User: The target is the timothy grass pollen allergen Phl p 2: VPKVTFTVEKGSNEKHLAVLVKYEGDTMAEVELREHGSDEWVAMTKGEGGVWTFDSEEPLQGPFNFRFLTEKGMKNVFDDVVPEKYTIGATYAPEE

The starting binder is a nanobody, numbered sequentially along its chain: EVQLLESGGGEVQPGGSLRLSCAASGFPIRRSWMSWYRQAPGKQREWVSEIFLAGYILYAESVKGRFTISRDNAKNTLYLQMSSLRAEDTAVYYCAKETAYSYSEITYHWGQGTLVTVKP

The predicted pose of the binder on its target:
Amino acid sequence: VPKVTFTVEKGSNEKHLAVLVKYEGDTMAEVELREHGSDEWVAMTKGEGGVWTFDSEEPLQGPFNFRFLTEKGMKNVFDDVVPEKYTIGATYAPEE
Amino acid sequence: EVQLLESGGGEVQPGGSLRLSCAASGFPIRRSWMSWYRQAPGKQREWVSEIFLAGYILYAESVKGRFTISRDNAKNTLYLQMSSLRAEDTAVYYCAKETAYSYSEITYHWGQGTLVTVKP
Repeated sequence: VPKVTFTVEKGSNEKHLAVLVKYEGDTMAEVELREHGSDEWVAMTKGEGGVWTFDSEEPLQGPFNFRFLTEKGMKNVFDDVVPEKYTIGATYAPEE
Repeated sequence: EVQLLESGGGEVQPGGSLRLSCAASGFPIRRSWMSWYRQAPGKQREWVSEIFLAGYILYAESVKGRFTISRDNAKNTLYLQMSSLRAEDTAVYYCAKETAYSYSEITYHWGQGTLVTVKP
């Protein structure tokens, strides 16, 4: 079982990404997104139940990179976790 | 060009207070993981505090309850309010911007540092 997983939630589209982020034994304090080709990280909005969202004025460019801080103080960065052509409801995990 | 310029260091009596400032240019601090580190003579640089994009804050145990990190996004400035200072807080204090391009390479952009001396 991976320590962290990203599940693409219903409602995600080209301008709105919603991901359920689960981390073994911990919860997310902040989740941040970086689009393919961008050199900028942006904070995602905390929703309910471990869901994090981001709304964009322009179509989002995948694959998507994530970095995060957990409530217990773990920091990590994972590239290319959610593919450009993701499937709604699919769960993605970085390779260990 | 990324630049970080610390100020506000000086000599202070035990139990005293100081406010450190870090003026940032070349990037918006609201979009960066910003931190304070310190290095005492003969010791390795140690982490003190960090503030994250959405404002979540962490402190080293040794400074909890005594130090407060904050930022002013409009002035692009990071602060460290230090109170109840002790001799062991004597160090050069550095402002840092965390630069993370991939999982295996997390690096920092550092300021020049500002000296805090707590005199007996």

Reply: All structures and binding outcomes here are predictions from modelled complexes, not measurements.

User: Which binds more tightly, the starting nanobody or its Arg31→His, Ser102→Arg, Ser104→Gly mutant?

Reply: The mutant, by prediction, so it becomes the running best. In CDR1, His31 still rests against target Glu40 but loses arginine's salt bridge. In CDR3, position 102 still only grazes the target and 104 makes no lasting contact, so the contacts don't explain the gain.

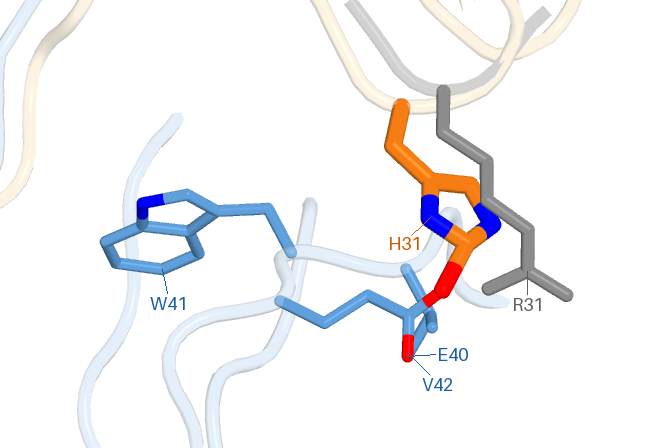
Arg31→His near target Glu40 and Trp41, with the old side chain gray, the new one orange and target residues blue. Only one of the repeated predictions is pictured each time, with dashes for its possible hydrogen bonds; the text follows the consensus of the predictions, so the two can differ.

User: Gain, loss or no change from Trp33→Asp with Phe52→Trp?

Reply: A large predicted loss, with no reliable binding pose. Trp33 hydrogen-bonds to target Glu32 and lies against Arg67 and Lys75, while Phe52 in CDR2 meets target Glu30, Leu69 and Lys75. Aspartate may be repelled by Glu32, or the larger ring at 52 may not fit.

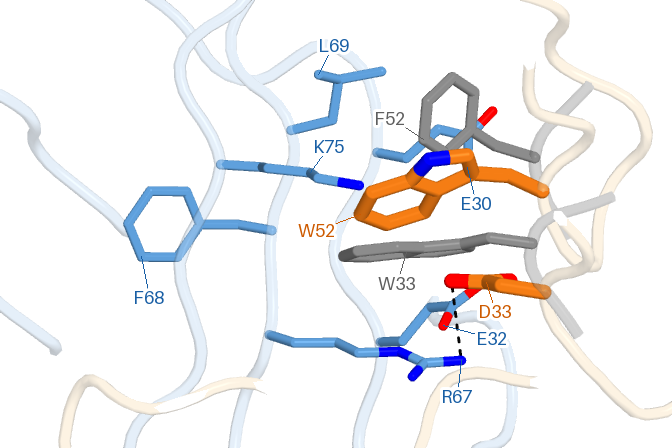
Trp33→Asp and Phe52→Trp among target Glu30, Glu32, Arg67 and Lys75.

User: How does His31→Arg, Leu53→Lys, Arg102→Tyr stack up against the running best?

Reply: Far behind it in the predictions, with no dependable placement. Leu53 sits against target Glu32, Trp41 and Val42, a partly nonpolar patch that may suit lysine poorly. Arg31 is tolerated in the starting design, but Tyr102 could share the blame.

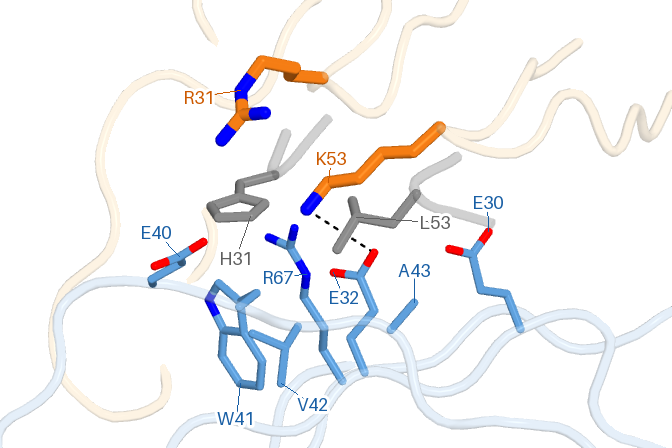
Leu53→Lys and His31→Arg near target Glu32, Glu40, Trp41 and Val42.

User: Should Ala100→Leu with Tyr103→Gly be avoided?

Reply: No, predicted binding improves slightly, and both carry forward. Ala100's backbone hydrogen bonds with target Trp41 and Arg67 give way to leucine packing against Lys75, Asn76 and Val77. Gly103 trades tyrosine's packing for a backbone hydrogen bond with target Asn76. These exchanges may nearly cancel.

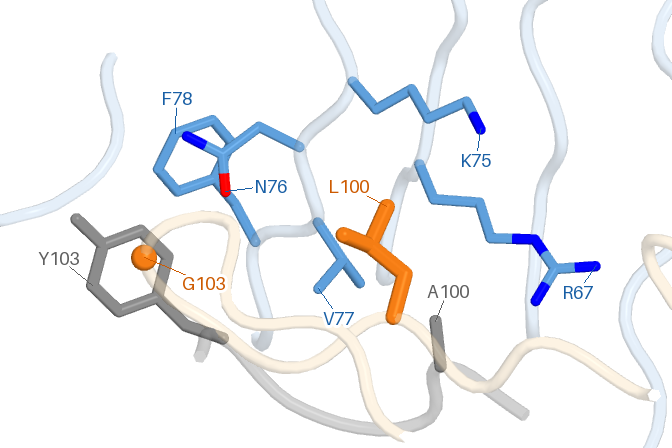
Ala100→Leu and Tyr103→Gly beside target Lys75 through Phe78.

User: Does binding go down after Leu53→Lys, Tyr56→Asn and Glu98→Gln?

Reply: Yes, predicted binding falls steeply, and no convincing complex emerges. The mutant removes Leu53's nonpolar side chain, Tyr56's ring against target Ala29, Glu30 and Leu69, and the charge pairing Glu98 with target Lys75. Lys53 is again a suspect, though not isolated.

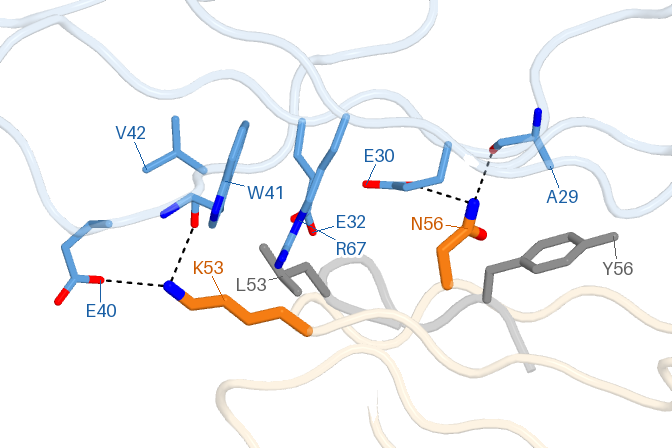
Leu53→Lys and Tyr56→Asn near target Ala29, Glu30 and Trp41.

User: Which binds more tightly, the running best or the Ala54→Lys, Leu100→Trp, Gly104→His mutant?

Reply: The running best, by a wide predicted margin, and the mutant's placement is uncertain. Ala54 touches target Glu30, Leu100 lies along target Lys75 to Val77, and Gly104 has a backbone hydrogen bond with target Asn76. All three replacements are bulkier, so crowding is plausible.

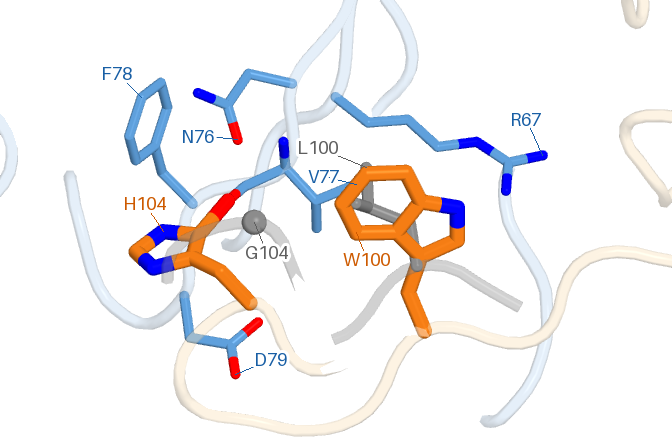
Leu100→Trp and Gly104→His near target Asn76 and Val77, with the old binder overlaid on the new pose.

User: Gain, loss or no change from Pro28→Ala, Tyr56→Arg and Ile106→Val?

Reply: A predicted gain, and all three are kept. Arg56 retains contact with target Glu30 and adds a salt bridge to Glu71, suggesting that positive charge suits this acidic patch. Binder Arg102 also now meets target Phe78 and hydrogen-bonds to the Glu95 backbone. Ala28 and Val106 make no lasting contact, though indirect effects remain possible.

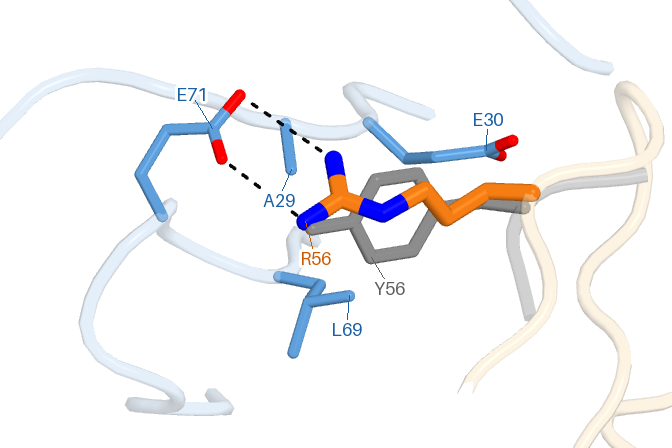
Tyr56→Arg near target Glu30, Leu69 and Glu71.

User: How does Ile57→Thr, Tyr101→Leu, Arg102→Ser compare with the running best?

Reply: Behind it in predicted binding. Short Ser102 loses arginine's contacts with target Phe78 and Glu95, which may contribute. Position 57 stays clear of the target and 101 only brushes it, but neither can be ruled out.

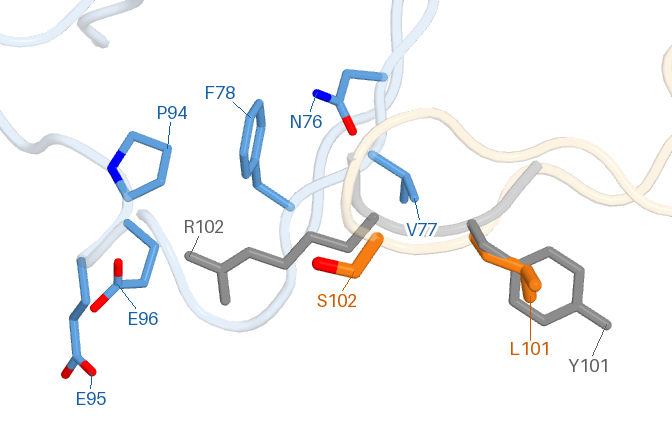
Arg102→Ser and Tyr101→Leu near target Val77, Phe78 and Glu95.

User: Should the combination Glu50→Trp, Arg56→Trp, Glu98→Gln be avoided?

Reply: Yes, predicted binding drops sharply. Positions 50 and 98 lose their salt bridges to target Lys75, and 56 loses its bridge to target Glu71. Both tryptophans do lie against the target, but that packing apparently cannot replace the paired charges.

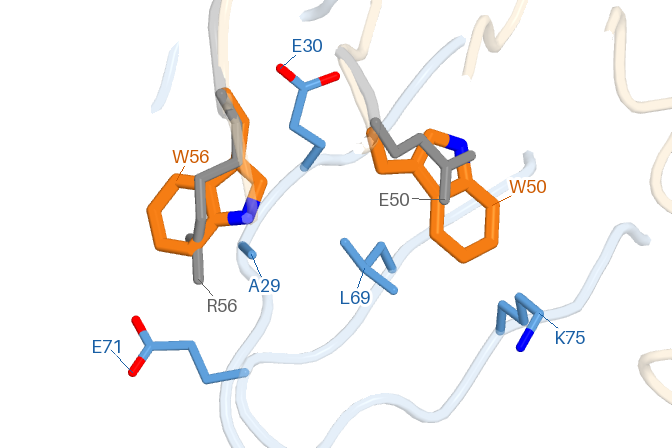
Arg56→Trp and Glu50→Trp near target Glu30, Glu71 and Lys75.

User: Does binding go down after Ser32→Asn and Ile57→Thr?

Reply: No, it is predicted to rise, making this the running best. Position 32 still only skims target Arg67, and 57 has no stable contact. Binder Arg56 picks up target Ala29, while binder Ala54 loses a backbone hydrogen bond with target Glu30. None of this clearly explains the gain.

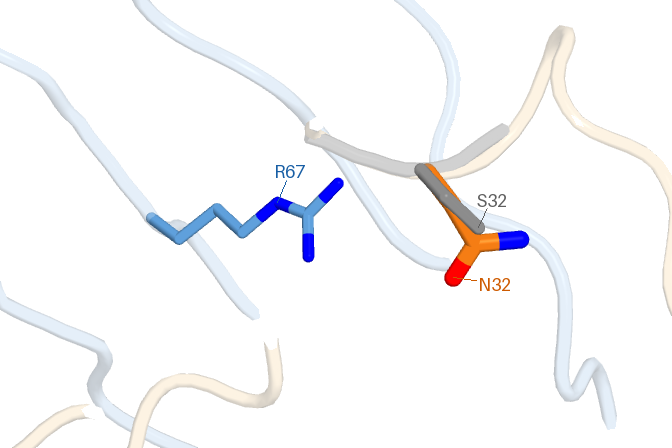
Ser32→Asn beside target Arg67.

User: Which binds more tightly, the Trp33→Ala mutant or the running best?

Reply: The running best is predicted to be far tighter, and the mutant finds no trustworthy pose. Alanine cannot supply the indole's hydrogen bond to target Glu32 or its broad contact with Arg67, Phe68 and Lys75. This lone substitution marks Trp33 as an anchor.

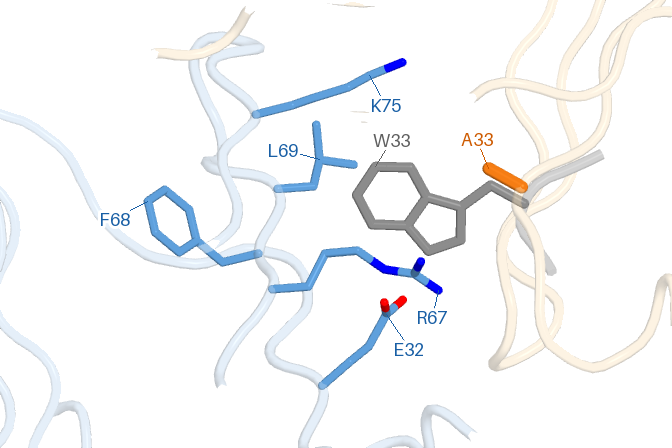
Trp33→Ala among target Glu32, Arg67, Phe68 and Lys75.

User: Gain, loss or no change from Leu58→Tyr?

Reply: A slight predicted gain, which carries forward. Leucine hardly reaches target Leu69, whereas tyrosine rests against it and hydrogen-bonds to Glu30. Binder Arg56 loses its bridge to target Glu71, and binder Phe52 its contact with target Lys75, perhaps limiting the benefit.

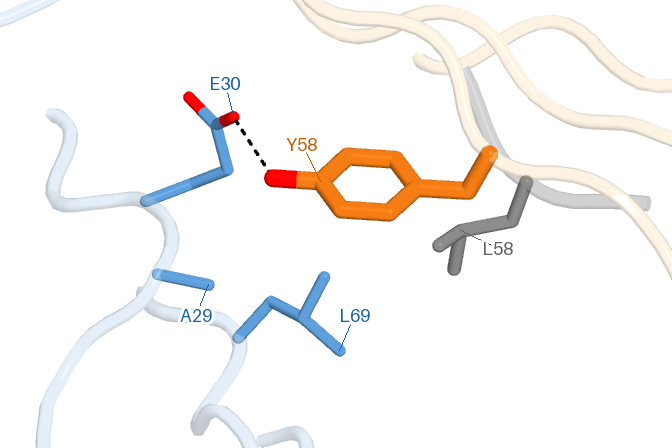
Leu58→Tyr near target Glu30 and Leu69.

User: How does Ala54→Ile with Arg102→Leu stack up?

Reply: Far behind the running best, by prediction, without a credible pose. Leucine cannot reproduce Arg102's side-chain hydrogen bond to the target's Glu95 backbone. Branched isoleucine might also crowd target Glu30 and Ala43, which Ala54 only grazes.

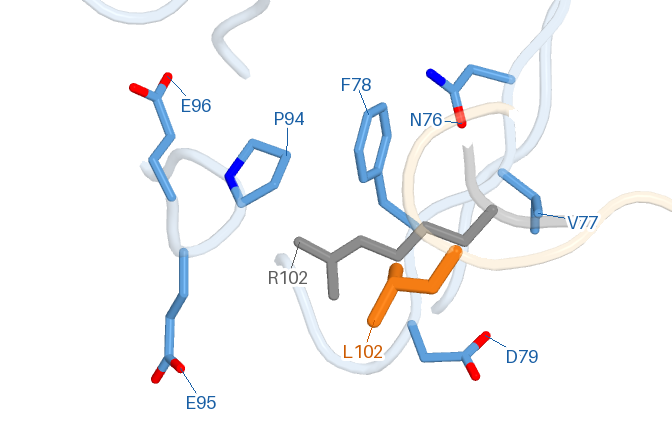
Arg102→Leu near target Phe78 and Glu95.

User: Should Tyr101→Leu on its own be avoided?

Reply: Yes, predicted binding drops. Either residue merely brushes target Asn76 and Val77, but binder His31 and Leu53 lose hydrogen bonds with target Trp41 and Glu32, respectively. Tyrosine may help indirectly by shaping CDR3. This substitution could also account for the earlier loss alongside Arg102→Ser.

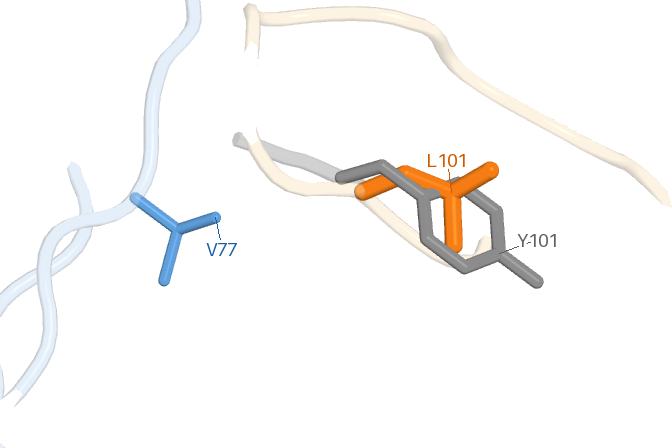
Tyr101→Leu beside target Val77.

User: Does binding go down after Glu50→Asp, Phe52→Arg and Gly104→Asp?

Reply: Yes, predicted binding falls heavily, leaving no reliable complex. Shorter Asp50 may not reach target Lys75, Arg52 replaces a ring that covers target Glu30 and Leu69, and Asp104 may disturb the backbone bond with target Asn76. Their effects can't be separated.

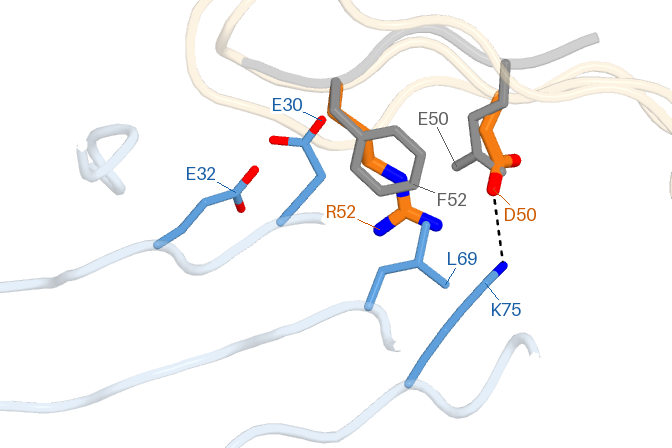
Phe52→Arg and Glu50→Asp near target Glu30, Leu69 and Lys75.

User: Which binds more tightly, the running best or the Arg56→Thr, Tyr58→Asn, Glu105→Arg mutant?

Reply: Neither; they are predicted to be about equal, so the running best stays. Thr56 replaces a salt bridge to target Glu30 with hydrogen bonds, and binder Leu53 and Ala54 add backbone bonds to that residue, possibly offsetting the lost Tyr58 contacts. Position 105 stays out of contact.

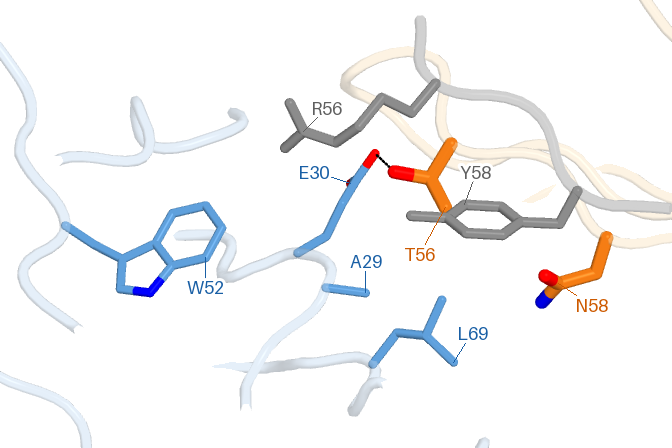
Arg56→Thr and Tyr58→Asn near target Ala29, Glu30 and Leu69.

User: Which design is best overall?

Reply: The one carrying Pro28→Ala, Arg31→His, Ser32→Asn, Tyr56→Arg, Ile57→Thr, Leu58→Tyr, Ala100→Leu, Ser102→Arg, Tyr103→Gly, Ser104→Gly and Ile106→Val. It is predicted to bind far better than the start, with a confidently modelled interface.

Its sequence is: EVQLLESGGGEVQPGGSLRLSCAASGFAIRHNWMSWYRQAPGKQREWVSEIFLAGRTYYAESVKGRFTISRDNAKNTLYLQMSSLRAEDTAVYYCAKETLYRGGEVTYHWGQGTLVTVKP

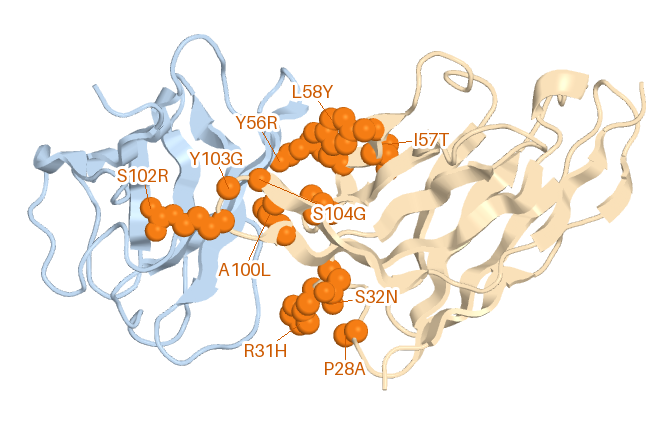
The final complex, with the target pale blue, the binder pale orange and side chains that differ from the start as orange spheres.

User: What does this target want from a binder?

Reply: The predictions favor tryptophan at binder position 33, against target Glu32, Arg67, Phe68 and Lys75, with glutamates at 50 and 98 pairing with that lysine. In CDR2, they favor nonpolar Phe52 and Leu53, a small residue at 54, and partners for target Glu30, such as Arg56 and Tyr58, where there is some latitude. In CDR3, they favor Leu100 along the target's Lys75 strand, Tyr101 despite its scant contact, Arg102 reaching target Phe78 and Glu95, and glycines at 103 and 104 making backbone bonds with target Asn76.

They argue most directly against Trp33→Ala and Tyr101→Leu. From combined substitutions only, they also disfavor removing the acids at 50 and 98, placing positive charge at 52 or 53, and adding further bulk at 54, 100 or 104.